Our target is a class I SAM-dependent methyltransferase from Acetobacteraceae.

Here is its sequence: MEKNTATTGSASAPPTADDGTSQPGGQLNLPAKAFTQASAEPDSAFFASHDPAQLLDLGARTAITALYRTSMPCGGNTLDLMCGADSHLPEDASFQRFSGLDACPELLKRNQALDEGFTQDLNTNWKLPFDDDSQDGVLLCNGLPYLTKPVEVMEEVQRVLKPGAPFIVTFTDRFFPQKAVAIWQALEPAGRVALTKGAMAQAGLVDIDKGEVNPPEDLPGWQDRVHAIIGRAPRC

And here is the starting minibinder, our first parent: MAEDVGEVEDPNGDESPAKLFTFPDGEKLAFNIRPEEDEDEFSVDIYVYELDADDDDLDDADVYYQRLSLN

Folding the sequences together gives this model.
């Protein structure tokens, strides 16, 4: 495993392009400390008063809801990870079961969309409380910056997703610096999208697509660009 | 908690800006992140240097390298 050689400036790879580059299906070569938060405060305490949805303006929330209308499966089981107090669902969304998972029980109580809530901190326990191939979709809205074990969580997402089912990740350019992991803060927005794609690929998700919804210049109340990355469990 | 430390020389002799993170245990990470373009291929090169609490010399730090596609 090669990790001590660095290069700069050109497209040249340091040791070689074959030793941990971010090709589809490749492995990330980043130290665990890069996925460490600045604050040691428990997530359940911090996010109880700092719901990440506070960093979504109305336009961004509307864009996320519109994305869900076009990309989220209906009529089956769907899981919202780090769901907070609002899952941003279209008003006409219909599910067999809509489940939410969050470290903060106070936020779960306020989330009116949930058929079932699970209090769980993914940074201390990344194992999802669902069977293999049980979910028609998994959502992660504005939570990825705060995951200290994102690949492990995404491996569990792949496990619980039915073959071909989507994992839909969204985030904006804003985050709480106290809890966002170091690499997230060091990257520019395009790099965060690339990191998300790389983590999905390492976790075994396939058919990874990315997009963004940019605020129109003439629409007040929408300043936050929304990034969306959708990966799928393999078909078997 | 992110802190820019200016340009630092990487092990190949090139200087590039680094961003320093200091953690509650006193350990530090320095990130050197560069956009790259080769024809129509866009990527970001990520160098991460692990530093002890009392160390600010990147020349002797353990280093990790990751290229991520932007396409």
């Amino acid at each position: 495993m090669e990790k001590n050689t660095a290069t700069t400036g050109s497209a040249s790879a340091p040791p070689t392009a074959d030793d941990g580059t971010s090709q589809p299906g490749g492995q990330l070569n980043l130290p665990a400390k890069a996925f460490t938060q600045a604050s040691a405060e428990p997530d359940s305490a911090f996010f109880a008063s700092h719901d990440p949805a506070q960093l979504l303006d109305l336009g961004a929330r509307t864009a996320i809801t519109a994305l869900y209308r076009t990309s989220m499966p209906c009529g089956g089981n769907t899981l919202d990870l780090m769901c907070g107090a609002d899952s941003h669902l279209p008003e006409d969304a219909s599910f067999q079961r809509f489940s939410g998972l969050d470290a903060c029980p106070e936020l779960l109580k306020r989330n009116q969309a949930l058929d079932e809530g699970f209090t769980q901190d993914l940074n201390t326990n990344w194992k999802l409380p669902f069977d293999d191939d049980s979910q028609d979709g998994v959502l992660l809205c504005n939570g990825l910056p705060y995951l200290t074990k994102p690949v492990e969580v995404m491996e569990e997402v792949q496990r619980v997703l039915k073959p071909g089912a989507p994992f839909i990740v969204t985030f904006t350019d804003r985050f709480f610096p106290q809890k966002a992991v170091a690499i997230w803060q060091a990257l520019e927005p395009a790099g965060r999208v690339a990191l998300t794609k790389g983590a999905m690929a390492q976790a075994g998700l396939v058919d990874i697509d990315k997009g963004e919804v940019n605020p129109p210049e003439d629409l007040p109340g929408w300043q936050d660009r929304v990034h969306a990355i959708i990966g799928r469990a393999p078909r078997c | 908690m992110a802190e820019d430390v200016g340009e630092v020389e990487d092990p190949n002799g090139d200087e590039s800006p680094a961003k320093l993170f200091t953690f509650p245990d006193g350990e530090k990470l320095a990130f050197n992140i560069r956009p790259e373009e080769d024809e129509d291929e866009f990527s970001v090169d990520i160098y991460v240097y692990e530093l002890d609490a009392d160390d600010d010399d990147l020349d002797d730090a353990d280093v990790y390298y990751q290229r991520l596609s932007l396409n």

Every structure and every verdict on binding that follows is a prediction drawn from a modelled interface, with nothing measured.

The first mutant changes the binder from D to Y at position 25 and from L to Q at position 70. The prediction flags a possible affinity loss, so we keep the parent. Both positions lie in loops. D25 forms a salt bridge with target K33, while the uncharged tyrosine finds no lasting partner. L70 rests against target A190; glutamine hydrogen-bonds to that backbone and also reaches target V193, A194, K197 and K210. The pose shifts, and binder N71 loses its backbone bond to target K197. The lost interactions may outweigh the new ones.

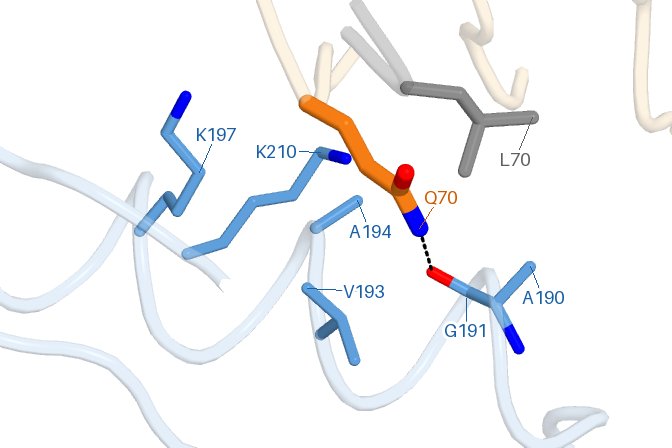
L to Q at position 70 near target A190, V193, A194, K197 and K210, with the old side chain gray, the new one orange and target residues blue. Only one of the repeated predictions is pictured each time, with dashes for its possible hydrogen bonds; only those that persist from model to model count as bonds in the text.

Next come A to L at position 2 and S to D at position 69. Swapped into the parent, these changes boost predicted binding, and both are carried forward. On strand 1, alanine only grazes target Q185, whereas the longer leucine packs against the helical Q185 and A186. On strand 5, serine just brushes target A194, whereas aspartate pairs with the positive charge of target K197. As the pose adjusts, binder K19 also hydrogen-bonds to the backbone of target A186. Either change could account for the gain.

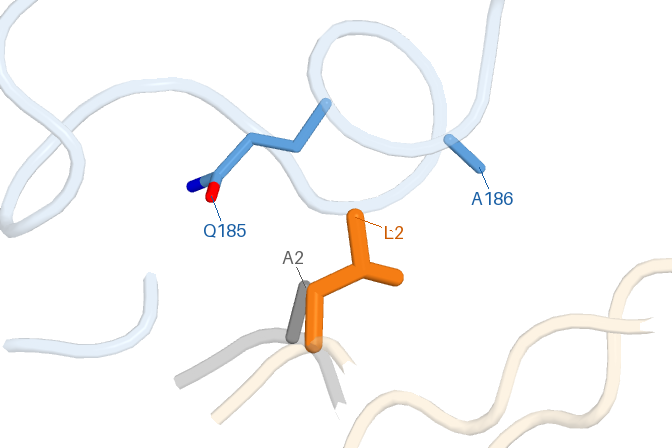
A to L at position 2, beside target Q185 and A186.

Were this new parent to take on E to V at position 36 and Q to T at position 66, we would expect essentially no change in binding. Position 36, on strand 3, has no regular target partner either way. On strand 5, Q66 touches target L28 and L30 and hydrogen-bonds to the N29 backbone; the shorter threonine keeps only L30. Binder F23 and F31 also lose some packing, so the contacts do not explain the tie. The parent stays.

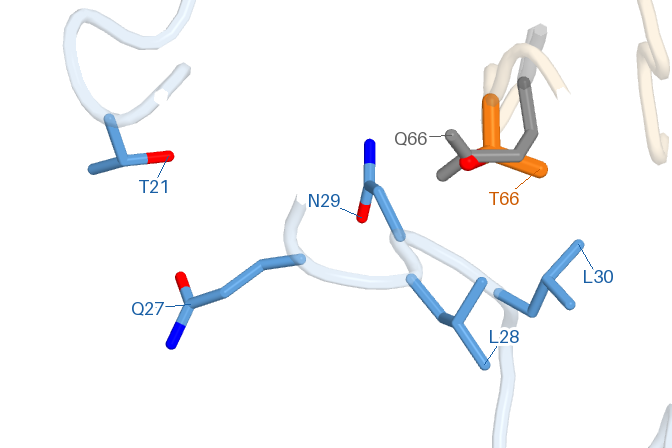
Q to T at position 66, facing target L28, N29 and L30.

Now look at P to Q at position 17 with S to F at position 43. The predicted call is that binding stays about the same. These positions, on strands 2 and 4, make no sustained target contact before or after. A shift in pose brings binder Y47 and Y65 against target P14, to no evident benefit, and we keep neither change.

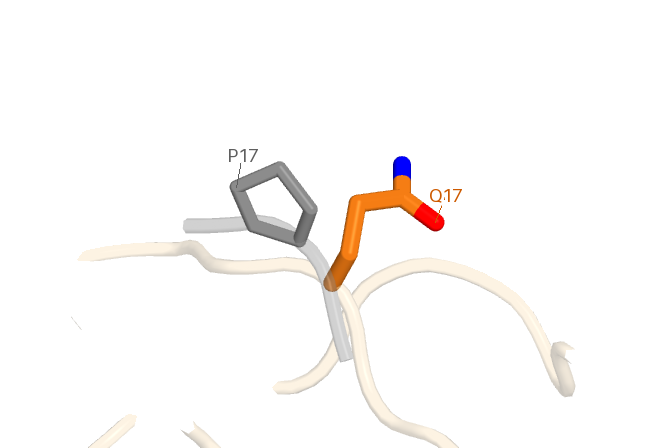
P to Q at position 17, with no target residue near enough to draw.

Binding-wise, the mutant with F to Y at position 21 and I to V at position 46 is predicted to be about unchanged. On strand 2, F21 meets target A38, A182 and Q185, while tyrosine retains just A182. On strand 4, I46 lies against target I183 and L187, which the smaller valine only skims. Binder L70 gains contacts with target V193, K197 and K210, perhaps compensating, though binder N71 lets go of K197. The parent stands.

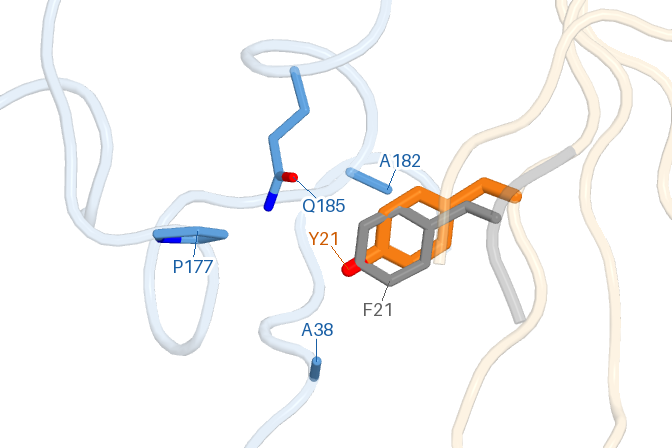
F to Y at position 21, among target A38, P177, A182 and Q185.

For Y to F at position 47 and V to T at position 63, the prediction flags a possible lack of effect on affinity. One removes a hydroxyl from strand 4 and the other adds one to strand 5. Neither position holds on to the target in the current parent or in the mutant, which fits the tie. Neither change is adopted.

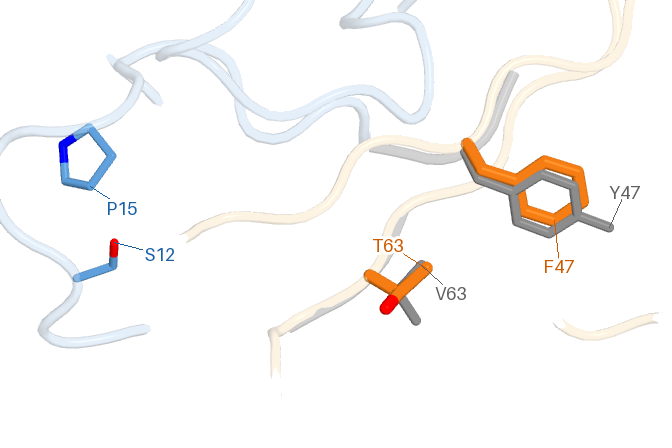
V to T at position 63 and Y to F at position 47, with target S12 and P15.

Put into the parent, P to I at position 24 and L to W at position 29 impair modelled binding. The loop proline touches target A38, whereas isoleucine touches A40. On strand 3, leucine fits against target K33 and A34, whereas tryptophan covers P31 and K33. The binder moves, gaining some packing through its E27 and F42, but its K19 loses a salt bridge to target E188 and its L2 leaves target A186. The bulky ring may be displacing the sheet, though we cannot separate the changes. We drop both.

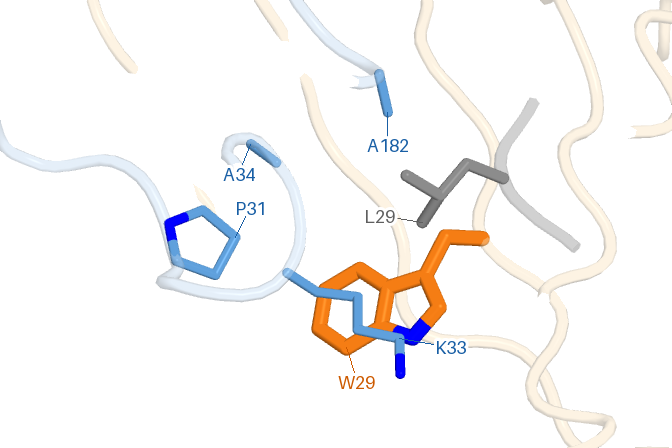
L to W at position 29, near target P31, K33, A34 and A182.

If the parent took on F to Y at position 23 and Y to H at position 65, the expected result would be weaker binding, so it stays as it is. On strand 2, F23 nestles against target K33, T36 and A182. Tyrosine adds hydrogen bonds to T36 and the K33 backbone but gives up A182. Position 65, on strand 5, bonds through its backbone to target N29 either way. The cause is unclear, although new hydrogen bonds do not always repay the cost of taking a hydroxyl out of water.

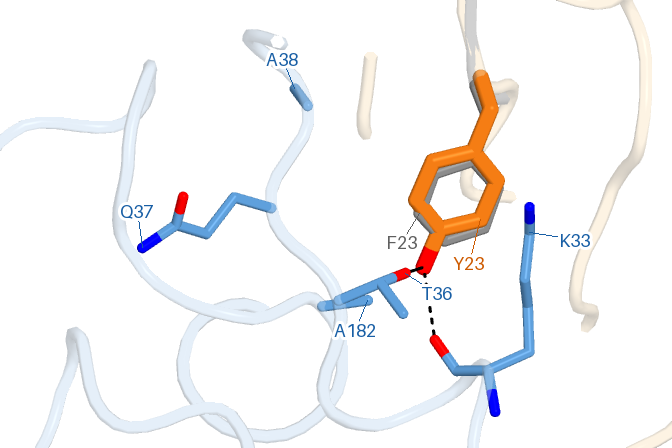
F to Y at position 23, with target K33, T36 and A182.

Consider D to E at position 25 with L to W at position 68. The predicted call is greatly reduced binding, and both are discarded. In the parent, the loop residue D25 pairs with target K33, and L68 on strand 5 sits against the target's helical A194 and L195. The mutant cannot be placed reliably, so we have no new contacts to read. Since glutamate preserves the charge, crowding by tryptophan seems the likelier culprit, but that is an inference.

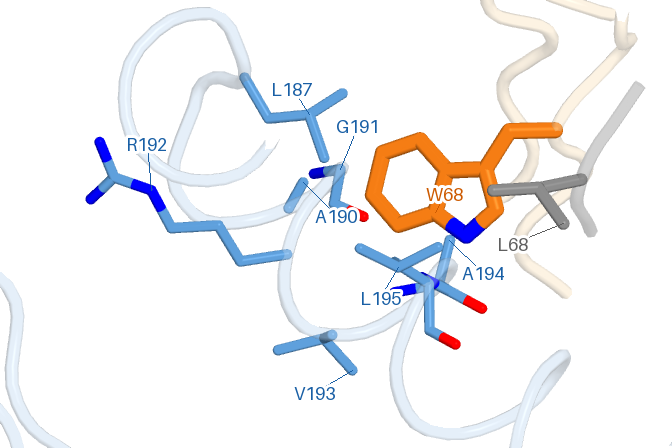
L to W at position 68, laid onto the parent's pose near target L187, G191, A194 and L195.

In terms of predicted binding, the mutant with N to L at position 32 and I to V at position 46 is improved, and it becomes the parent. Position 32, on strand 3, has no persistent target contact as either residue. Valine at 46 again gives up close packing against target I183 and L187. The binder resettles, with its F42 meeting target A190, its L68 reaching target L187, and its L70 trading target A190 for V193. That seating may explain the gain, but the same valine was part of a tie earlier, so we cannot credit it alone.

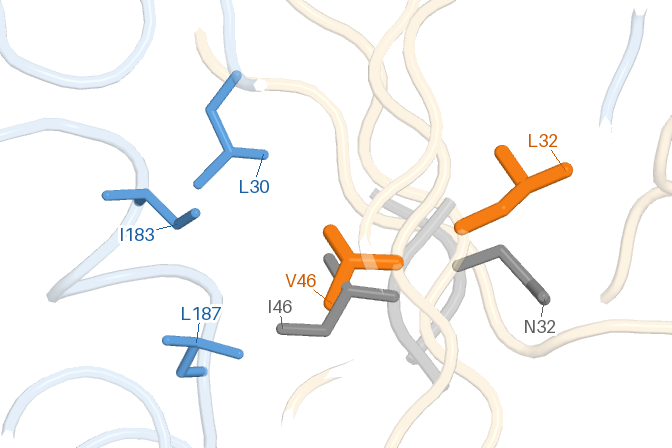
I to V at position 46 and N to L at position 32, with target L30, I183 and L187.

On I to L at position 33 with Q to T at position 66, the computed flag is that affinity may be unaffected. On strand 3, leucine covers target A186 and L187 as isoleucine does, suggesting that either hydrophobic shape can serve. Threonine again keeps target L30 while losing L28 and the bond to N29, so those glutamine contacts look dispensable. We stay with the parent.

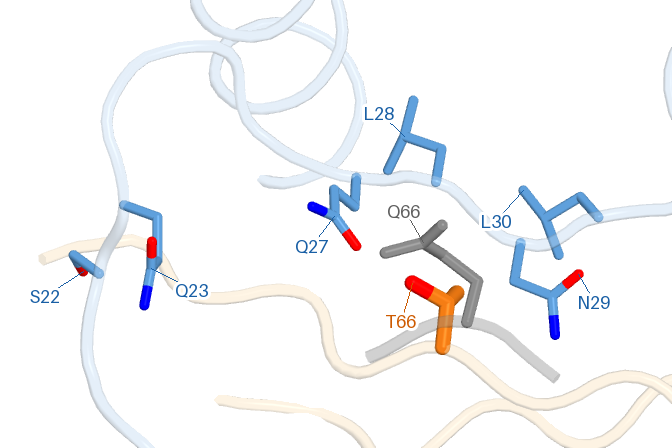
Q to T at position 66, alongside target Q27, L28, N29 and L30.

Introduced into the parent, F to Y at position 21 and D to E at position 52 do not appreciably alter predicted binding. The ring at 21 once more keeps target A182 and loses A38 and Q185, apparently at little cost. Loop position 52 has no settled target partner with either acid. Neither change goes forward.

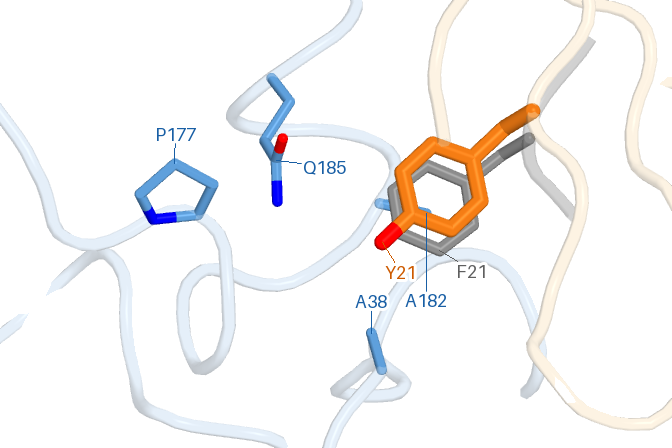
F to Y at position 21, next to target A38, A182 and Q185.

Were the binder to take on I to L at position 33 and V to E at position 48, the predicted result would be a large loss of binding. On strand 4, V48 presses against target P31; glutamate scarcely reaches P31 or K33 and forms no salt bridge. The pose shifts, position 33 loosens from target A186 and L187, and binder L68 leaves L187, despite new packing elsewhere. Because leucine at 33 was tolerated earlier, suspicion falls on putting a charge against the nonpolar proline ring. We keep the parent.

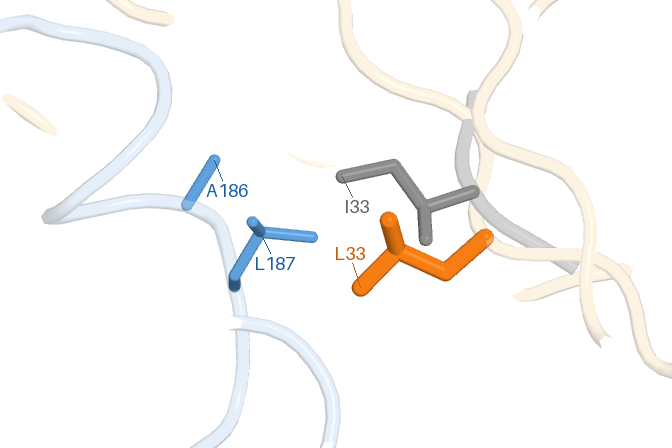
I to L at position 33 by target A186 and L187, with the parent laid onto the mutant's pose.

Let us turn to F to N at position 31 and N to H at position 71. The prediction calls this reduced binding, and neither is kept. On strand 3, F31 spans target A182, I183 and A186, a nonpolar helix face, while the small, polar asparagine reaches only A186. The binder's terminal residue merely brushes target K197 and K210 in both forms, so losing the ring is the more plausible cause.

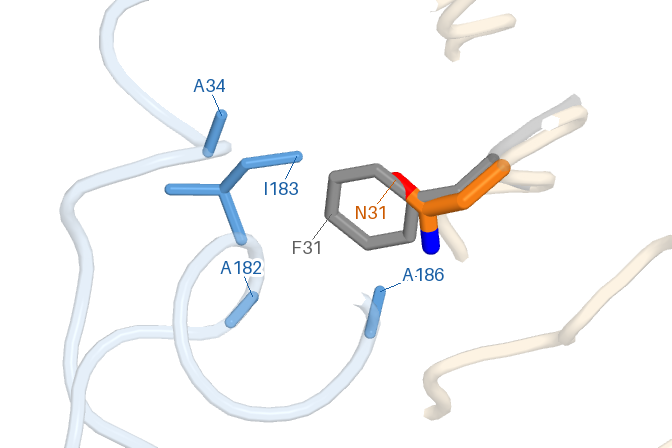
F to N at position 31, opposite target A34, A182, I183 and A186.

As for binding, the mutant with V to M at position 5 and F to Y at position 21 is modelled as roughly unchanged. Position 5, on strand 1, engages nothing consistently as either residue, and tyrosine again narrows the contacts at 21 to target A182. Across its different pairings, that hydroxyl appears tolerated without being useful. The parent remains.

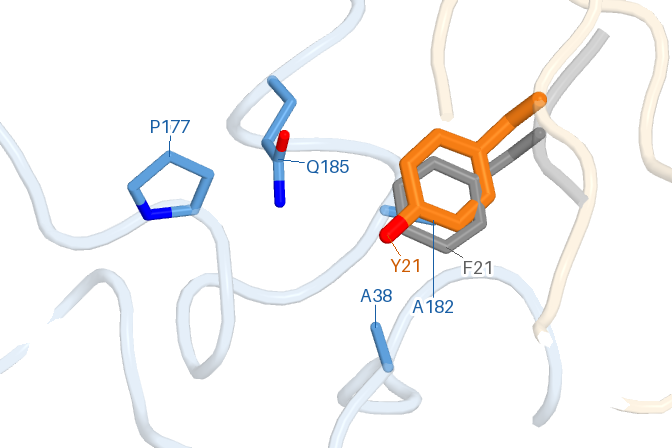
F to Y at position 21, with target A38, P177, A182 and Q185 around it.

For K to H at position 19 and P to F at position 24, the prediction flags a possible drop in affinity. On strand 2, K19 lies along target A186, hydrogen-bonds to its backbone and forms a salt bridge with target E188. Histidine, shorter and mostly neutral, hardly reaches A186. Phenylalanine keeps the proline's contact with target A38, adding a backbone hydrogen bond there and packing on target S39. Those additions probably cannot replace the lysine, and we leave both changes behind.

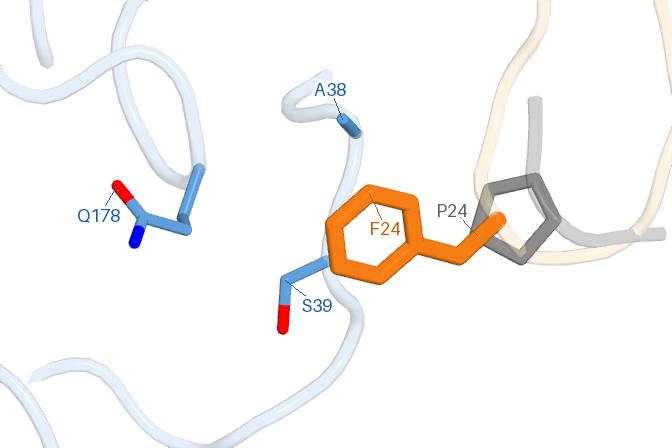
P to F at position 24, near target A38, S39 and Q178.

Swapped into the parent, F to W at position 21 and N to T at position 71 weaken predicted binding, so neither is retained. Tryptophan meets the same target residues as phenylalanine, A38, A182 and Q185, but the pose moves and binder P24 comes off A38. At the terminus, threonine keeps a faint contact with target K197 and loses that with K210. The larger ring may be nudging the neighbouring loop away.

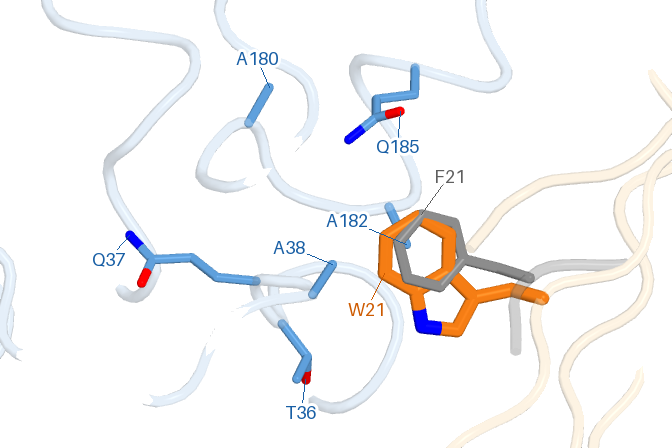
F to W at position 21, among target T36, A38, A182 and Q185.

The best design overall therefore carries A to L at position 2, N to L at position 32, I to V at position 46 and S to D at position 69. It is predicted to bind far better than the start, with a confidently modelled interface.

Here is its sequence: MLEDVGEVEDPNGDESPAKLFTFPDGEKLAFLIRPEEDEDEFSVDVYVYELDADDDDLDDADVYYQRLDLN

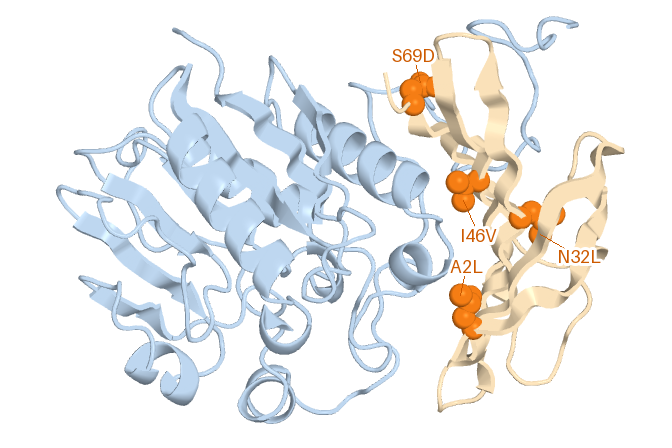
The whole final complex, with the target pale blue, the binder pale orange and side chains that differ from the start as orange spheres.

So what does this target want? The predictions favor a sheet that lays hydrophobic side chains across the target's helical surface from A182 to L195 and its segment from L28 to A38. On the binder, that means phenylalanines at 21, 23 and 31, aliphatic residues at 29, 33, 48, 68 and 70, and proline at 24. Around this core, they favor complementary charges, with lysine at 19 for target E188 and an acid, such as binder E27, near target K33. Leucine at 2 with aspartate at 69, and leucine at 32 with valine at 46, are supported as pairs.

Tyrosine at 21 and threonine at 66 appear tolerated. Bearing in mind that the changes all come in pairs, the predictions argue most strongly against glutamate at 48 and tryptophan at 68, and also against tryptophan at 21 or 29, a small polar residue at 31, and giving up the lysine at 19.